# Substitutions in a nanobody against a bacterial SAM-dependent methyltransferase

This site on a bacterial SAM-dependent methyltransferase posed a mixed chemical problem. Isoleucines and tyrosines lay among aspartates and glutamates, so a binder had to cover greasy surface while leaving acidic groups access to water or a hydrogen-bond partner. All structures and changes in binding described here came from computation, not experiment.

Target sequence: MPTHKKILDAVNTYYTDKVKQFGDSPQGVDWNSEESQVLRFEQLCKLLPQNKEEQFSVLDYGCGYGAMSEYVSKNYPNAKYIGYDISEEMIKKAKEKYPSQSTQKTNQKIEWITEIKENATFDYVIASGIFSVKLKENPQEWHQYILDTLSIFNTITLKGFSFNCLTSFSDKEYMKEHLYYANPMELFSYCKTNFSRYVALLHDYPIYEFCLLIKKNNFYE

Starting nanobody (VHH): EVQLVESGGGVVQPGGSLRLSCAASGFTFSEYFMYWYRQAAGIERELIASIDLRNRANYVDSVKGRFTISRDNSENTMYLQMNSLRAEDTGLYYCAARAWAGSALDPAFGLYWGQGTLVTVSS

The predicted pose of the binder on its target:
């Protein structure tokens, strides 16, 4: 069997190339994958406190090589970022690229984990790009996997969670069988019904995706 | 090797009860989403109940209040308690499992299925 590293690298490269191809950019503007990634992080992070000096914890669920940690560190100086990925190899690479400061032994702002303990909670959970590649999975079973994962997010967060999906409003000629294109209205309704009265759907940025922000019912208390 | 083995199916009269079991092996049971699916003759399999790692259960409307899903991580077993059974509950009942975390890139991340146990509700 191919190694997990080779499989993950191949699909990460493929996903990045397809995001560029699907119109990272407005017509006539040449964008790179770095710019589209920052735009995605910006949308997801609209969940986080408007006062950027606030102290909070945020779990980056499925963090991969840890690009979100750089964005969070730059924009939220008092945040505790926890990067989670099931892949030990990805976490090893994330640690190499974004090491903890050696001089701050008691106040680390970045943590990397491969396991979420049963009783763990976080102020916020953010998930970027974890629902897009289904390969040959049955679409209805993949949809159920998304719903089940969102239920976990709702359980482990104290204040809210956010995620993105490729949109079913993508142009059909660019849709690929191995990718999952979620119905934004179905997921919005599901989140409103099952998790919170305070849900935002962001589908107004120039990427073939949408972002949902779920603030727990006690968010404004 | 991942295995899911259902048991407890049988013939029961309307209004009766059955308890299905799904014995799991070959994976860390506590790290998997667990599901019950049902297939009536001529119909696609339908999800009827799910239970997550923190014992939160979900049900489709047609079984809500009559069926109870549960799991025992110490016994690596999931259960479905079926009460107030109706003729329309007749079908093959499948146990299914998926790791709560992973990627479709990982060949081991797919949905695993049992072989099914038959429930017949007849007057």
């Amino acid at each position: 069997m191919p190694t997990h590293k080779k499989i993950l690298d191949a699909v990460n490269t493929y996903y990045t190339d397809k995001v560029k191809q699907f119109g990272d950019s407005p017509q006539g503007v040449d964008w790179n994958s770095e710019e589209s990634q920052v735009l995605r992080f910006e949308q997801l992070c609209k969940l986080l406190p408007q006062n950027k000096e606030e102290q909070f914890s945020v779990l980056d669920y499925g963090c991969g090589y840890g690009a979100m940690s750089e964005y969070v560190s730059k924009n939220y100086p008092n945040a505790k970022y926890i990067g989670y990925d099931i892949s030990e190899e990805m976490i090893k690479k994330a640690k190499e690229k974004y090491p903890s400061q050696s001089t701050q032994k008691t106040n680390q702002k970045i943590e990397w984990i491969t396991e979420i303990k049963e009783n763990a909670t976080f102020d916020y959970v953010i998930a970027s790009g974890i629902f897009s590649v289904k390969l040959k999975e049955n679409p209805q079973e993949w949809h159920q996997y998304i719903l089940d994962t969102l239920s976990i997010f709702n359980t482990i967060t104290l204040k809210g969670f956010s995620f993105n999906c490729l949109t079913s409003f993508s142009d059909k000629e660019y849709m690929k069988e191995h990718l999952y294109y979620a119905n934004p209205m179905e997921l919005f309704s599901y989140c409103k019904t099952n998790f919170s009265r305070y849900v935002a759907l962001l589908h107004d940025y120039p990427i073939y995706e949408f972002c949902l922000l779920i603030k727990k019912n006690n968010f404004y208390e | 090797e991942v295995q899911l083995v259902e048991s407890g199916g049988g013939v029961v009269q309307p209004g009766g009860s059955l308890r299905l079991s799904c014995a799991a092996s070959g994976f860390t049971f506590s790290e998997y989403f667990m599901y019950w699916y049902r297939q009536a003759a001529g119909i696609e399999r339908e999800l009827i109940a799910s239970i997550d790692l923190r014992n939160r259960a979900n049900y489709v409307d047609s079984v809500k209040g009559r069926f109870t899903i549960s799991r025992d991580n110490s016994e690596n077993t999931m259960y479905l308690q079926m009460n107030s059974l109706r003729a329309e509950d007749t079908g093959l009942y499948y146990c299914a499992a998926r790791a709560w975390a992973g990627s479709a890139l990982d060949p081991a991340f797919g949905l695993y299925w049992g072989q099914g146990t038959l429930v017949t509700v007849s007057s």

Numbering is sequential along each chain, with no antibody scheme, and residues belong to the binder unless marked as the target's. At the start, the CDR1 and CDR2 loops met the target helix carrying Asp148 and Ile152, while CDR3 reached target Tyr61, Ile86 and Glu137.

## Trp100Phe, Leu105Gly and Pro107Ser

This candidate scored far above the starting nanobody and became the working design. In CDR3, Phe100 kept the tryptophan's packing against target Tyr61, Ile116 and Ile152, while the backbone hydrogen bond to target Tyr61 passed to Ala101. Gly105 gave up the leucine's packing against target Val11 and Leu135. Ser107 traded the proline's contact with target Ile7 for a hydrogen bond to the backbone of target Val133 and packing nearby.

The whole binder shifted, and Arg98 gained a hydrogen bond to the backbone of target Glu141, although Phe33 lost contact with target Tyr145. A slimmer, more flexible loop may have settled better, but no single substitution could take the credit.

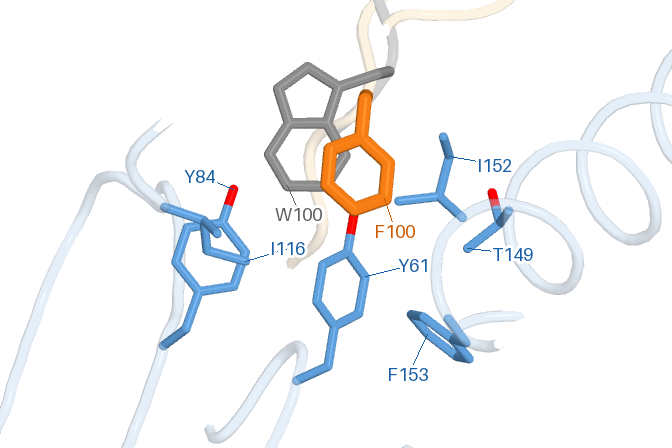
Trp100Phe is shown near target Tyr61, Ile116 and Ile152, with the old side chain gray, the new one orange and target residues blue. The close-ups each come from a single predicted structure, whose polar contacts are dashed; some don't hold up in repeat predictions, and the text doesn't count them.

## Phe33Leu, Leu53Thr and Phe109Leu

The calculation strongly disfavored this set and could not place it reliably. In the working design, Phe33 in CDR1 lay against target Asp148 and Ile152, Leu53 in CDR2 against target Ile152, and Phe109 in CDR3 against target Ile86. Each replacement was smaller, so together they probably removed too much hydrophobic cover.

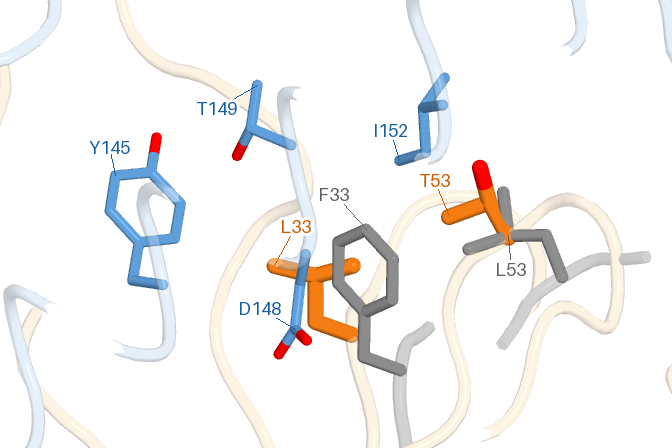
Phe33Leu and Leu53Thr are shown beside target Tyr145, Asp148 and Ile152.

## Leu53Met, Arg56Ser and Ala101Tyr

These substitutions were predicted to be very harmful. Leu53 and Arg56 had rested on target Ile152 and Thr155, respectively. Ala101 had touched target Ile86 while its backbone hydrogen-bonded to target Tyr61 and Tyr145. A tyrosine may not have fitted where the backbone approached so closely, though there was no dependable model to check.

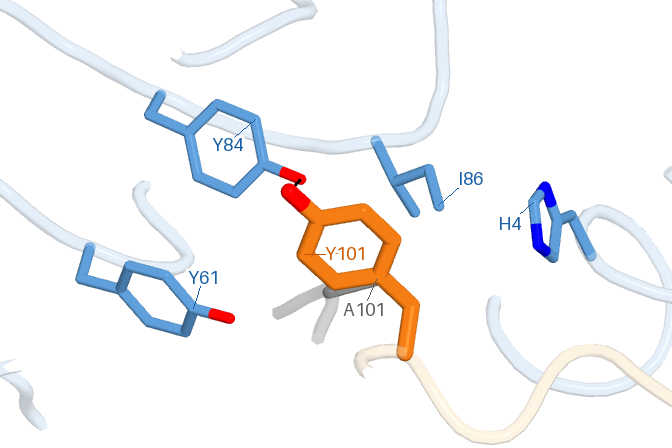
Ala101Tyr is shown with target Tyr61, Tyr84 and Ile86.

## Phe33His, Ala99Tyr and Ala104Leu

This candidate scored far below the working design, and its placement was uncertain. Histidine put a more polar ring where Phe33 had covered target Ile152. In CDR3, Ala99 had grazed target Tyr145, and Ala104 had touched target Met90 and hydrogen-bonded through its backbone to target Asp85. Lost packing or a crowded loop could each have been responsible.

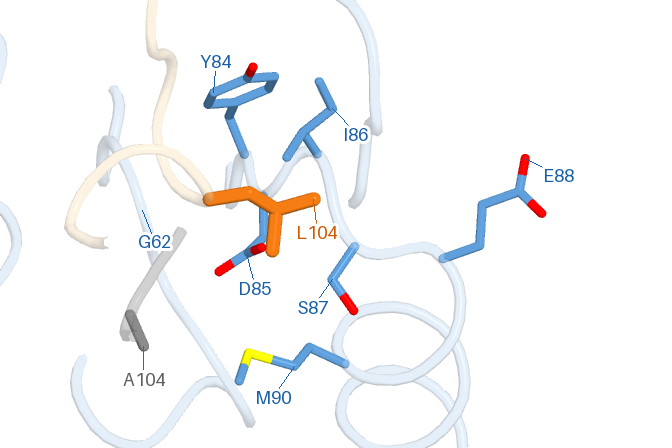
Ala104Leu is laid onto the earlier pose near target Asp85, Ile86 and Met90.

## Asp106Ser, Ala108Ser and Gly110Arg

The calculation favored these CDR3 substitutions, and all were carried forward. Asp106 had contacted target Ile130 and hydrogen-bonded to target Tyr145, whereas Ser106 only brushed target Ile130 and Val133. Position 108 went from a glancing contact with target Ile7 to no consistent partner. Arg110, like the glycine, only skimmed target Glu137.

These contacts did not explain the gain. Removing a carboxylate and adding a positive charge may simply have suited the acidic surface.

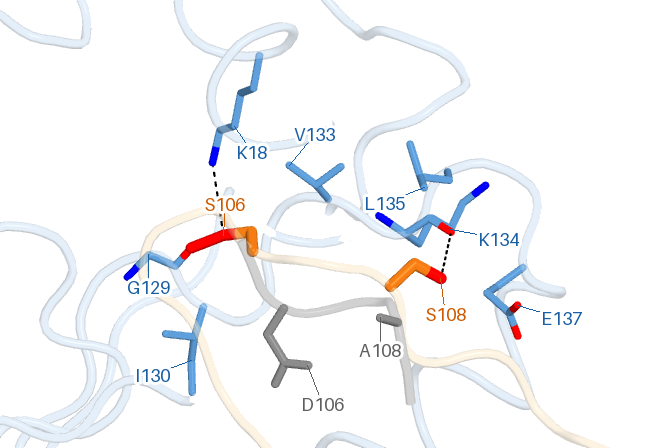
Asp106Ser and Ala108Ser are shown near target Ile130, Val133 and Glu137.

## Gly26Leu, Tyr32Met and Phe100Asn

This combination was heavily disfavored, and no trustworthy complex emerged. Gly26 and Tyr32 in CDR1 had made no lasting target contact, while Phe100 had nestled among target Tyr61, Ile116 and Ile152. A small polar amide in that hydrophobic cluster was the likeliest cause, although CDR1 could also have changed shape.

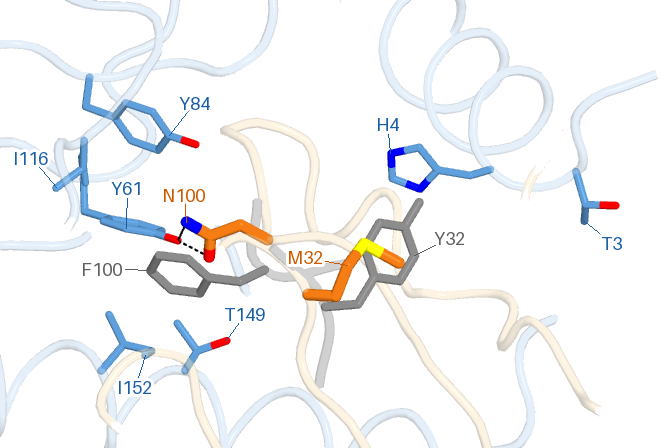
Phe100Asn and Tyr32Met are shown with target Tyr61, Ile116 and Ile152.

## Phe33Arg, Arg54His and Ala101Gln

The prediction was that these would be very harmful, with the binding geometry left unresolved. Arginine put a charge where Phe33 had lain against the target helix. Histidine may have been too short to keep Arg54's hydrogen bond from CDR2 to the backbone of target Glu118, and glutamine added bulk where Ala101 had met target Ile86.

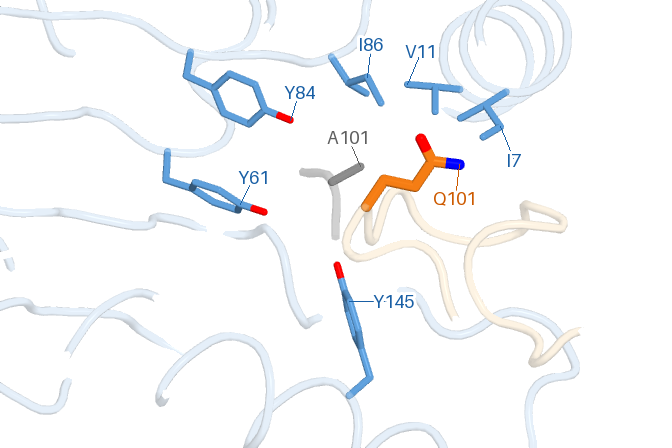
Ala101Gln is overlaid on the earlier pose beside target Tyr61, Ile86 and Tyr145.

## Phe33Lys, Tyr35Arg and Ser103Val

The candidate scored far below the working design. Phe33 and Tyr35 had both contacted target Asp148, the tyrosine through a hydrogen bond as well, and Ser103 in CDR3 had hydrogen-bonded to target Asp85. Positive charges near an aspartate might look attractive, but these replaced aromatic rings, and valine lacked the serine's hydroxyl. Any of those losses could have mattered, and the new contacts could not be established.

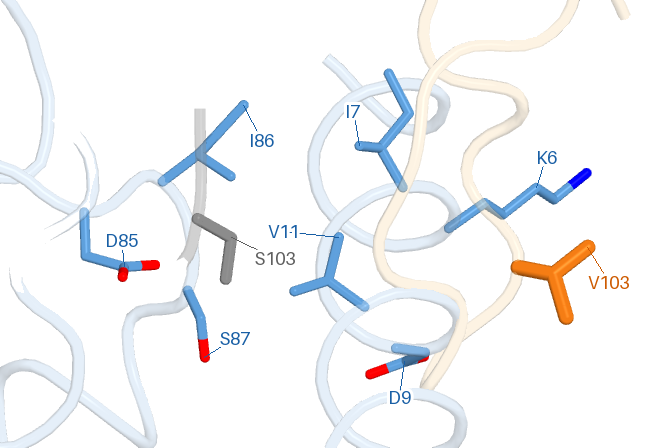
Ser103Val is laid onto the earlier pose near target Asp85, Ile86 and Ser87.

## Leu111Lys

On its own, Leu111Lys was strongly disfavored by the calculation. This CDR3 leucine had packed against target Glu141, so a lysine might have been expected to form a salt bridge, yet no reliable arrangement was found. Leucine may have covered the glutamate's nonpolar stem or supported the loop, but that contact hardly explained so large an effect.

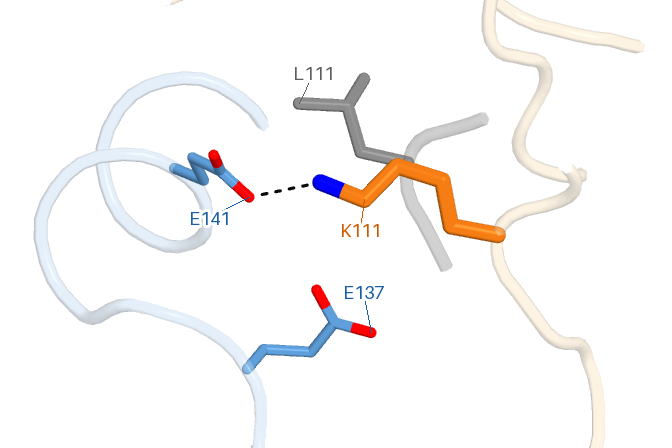
Leu111Lys is shown with target Glu137 and Glu141.

## Thr28Val

Thr28Val was predicted to be harmless, scoring about level with the working design, and was not kept. Neither side chain engaged the target steadily from this CDR1 position, so exchanging a hydroxyl for a methyl presumably mattered little.

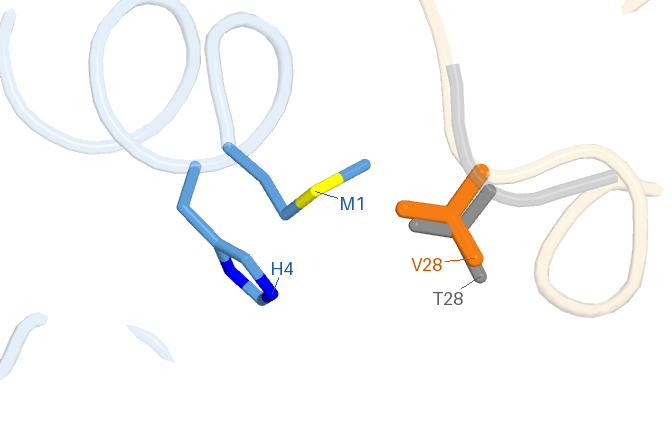
Thr28Val is shown with target Met1 and His4.

## Gly102Arg

This single substitution was predicted to be very harmful, and the complex could not be modelled with confidence. The backbone of Gly102 in CDR3 had hydrogen-bonded to target Tyr61 and Tyr84 and to the backbone of target Ile86. Such a close approach probably left no room for arginine, or required backbone angles that glycine adopts most easily.

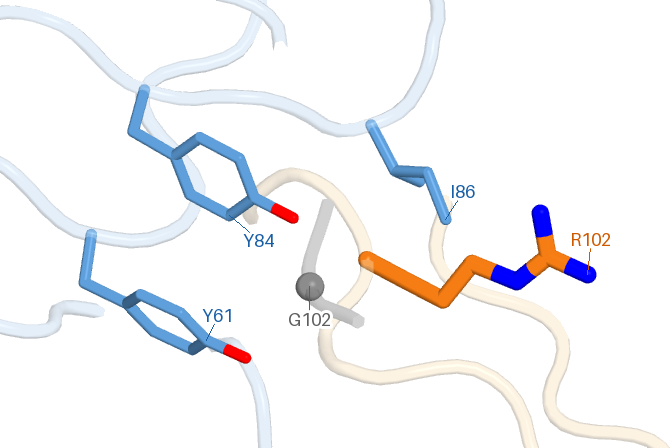
Gly102Arg is shown among target Tyr61, Tyr84 and Ile86.

## Asp52Phe, Gly105Ala and Ser107Ala

The calculation strongly disfavored this candidate. Phe52 in CDR2 kept the aspartate's contact with target Ile152 and added target Ser151. Ala105 grazed target Val11 instead of target Tyr15 and Met90, and Ala107 left the edge of target Val133 and Trp142 to rest on target Ile7.

The binder shifted and gained contacts through Glu31 and Phe33, but Phe100 lost target Tyr61, and Ala101 lost both its hydrogen bond to that residue and its packing against target Ile86. The new contacts apparently did not repay the unseating of CDR3.

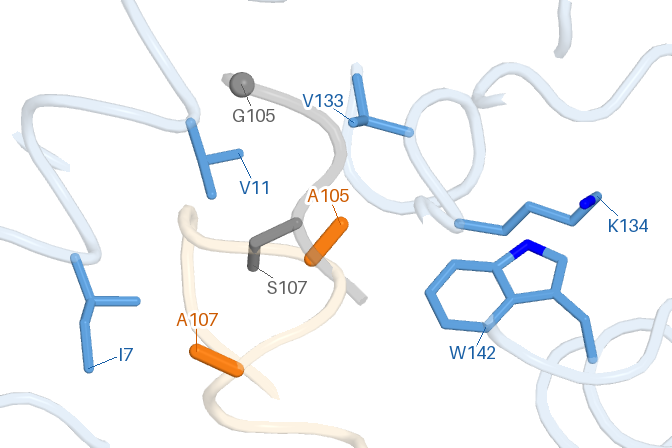
Gly105Ala and Ser107Ala are shown near target Ile7, Val11 and Val133, with the old binder laid onto the new pose.

## Gly26Ala, Glu31Arg and Ser103Glu

Together these scored far below the working design, without a dependable structure. Gly26 had no regular target partner, and Glu31 in CDR1 had sat near the like charge of target Glu115, which arginine could have complemented. However, Ser103Glu put an acid where serine had hydrogen-bonded to target Asp85. Repulsion there may have outweighed any benefit.

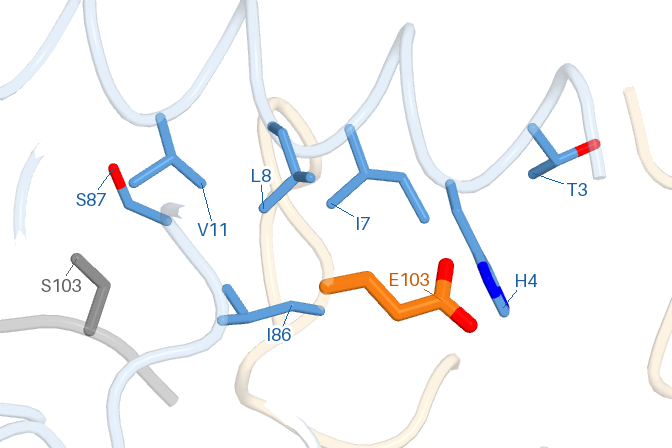
Ser103Glu is overlaid on the earlier pose near target Ile7, Ile86 and Ser87.

## Gly102Arg, Ser103Met and Ser108Tyr

This set was predicted to be severely harmful, and its position on the target remained unclear. Gly102Arg had already been strongly disfavored alone and could account for the result. Methionine could not supply Ser103's hydroxyl to target Asp85, and Ser108 had no stable contact to lose, but neither change could be judged separately.

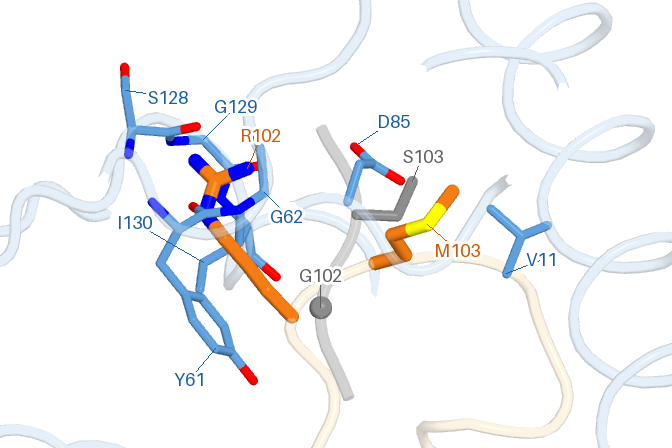
Ser103Met and Gly102Arg are laid onto the earlier pose near target Tyr61, Asp85 and Ile130.

## Ala99Ile

Ala99Ile was predicted to be helpful and was kept. The alanine had grazed target Tyr145, and the isoleucine only brushed target Ile86. Elsewhere, Phe109 gained packing against target Tyr145, and Arg56 gained a hydrogen bond to target Ser151. The branched side chain may therefore have acted indirectly, by bracing CDR3.

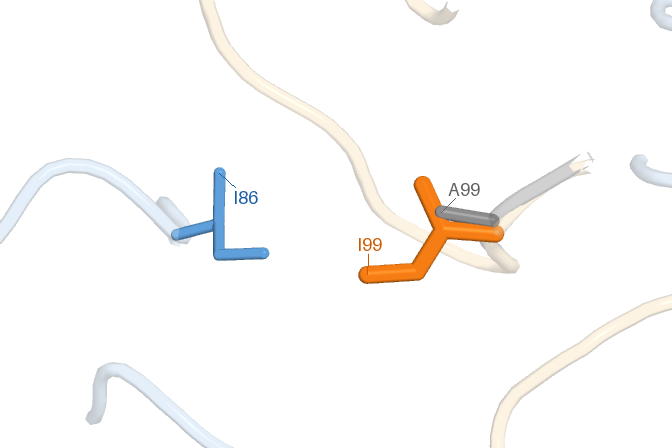
Ala99Ile is shown beside target Ile86.

## The design with Ala99Ile, Trp100Phe, Leu105Gly, Asp106Ser, Pro107Ser, Ala108Ser and Gly110Arg

This was the best design overall. It scored far above the start, and its interface was confidently predicted.

Final sequence: EVQLVESGGGVVQPGGSLRLSCAASGFTFSEYFMYWYRQAAGIERELIASIDLRNRANYVDSVKGRFTISRDNSENTMYLQMNSLRAEDTGLYYCAARIFAGSAGSSSFRLYWGQGTLVTVSS

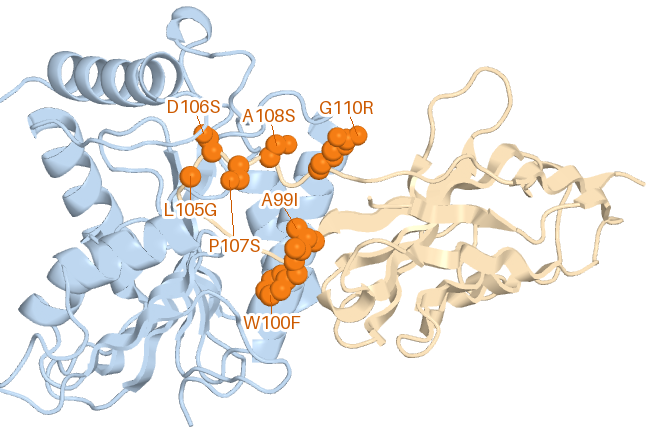
The final complex is shown with the target pale blue, the binder pale orange and side chains that differ from the start as orange spheres.

The predictions favored an interface centred on CDR3, with Phe100 against target Tyr61, Ile116 and Ile152, followed by small residues. Ala101, Gly102 and Ala104 offered backbone hydrogen bonds around target Tyr61 and Tyr84 to Ile86, and Ser103 bonded to target Asp85. Along the target helix, the favored design used aromatic Phe33 and Tyr35 at target Asp148, Phe109 at target Tyr145 and nonpolar Leu111 at target Glu141. Arg98 paired with target Glu137, while Arg54 and Arg56 added hydrogen bonds. Isoleucine was preferred to alanine at 99, and glycine or serine at 105 to 108 and Arg110 were favored within combinations.

The clearest things to avoid were arginine at 102 and lysine at 111, each disfavored alone. Candidates that enlarged 101, 103 or 104, replaced Phe33 or made 100 polar were also disfavored, though those changes always came with others. Overall, the predictions favored keeping the hydrophobic contacts and leaving the middle of CDR3 slim enough for its backbone to reach the target.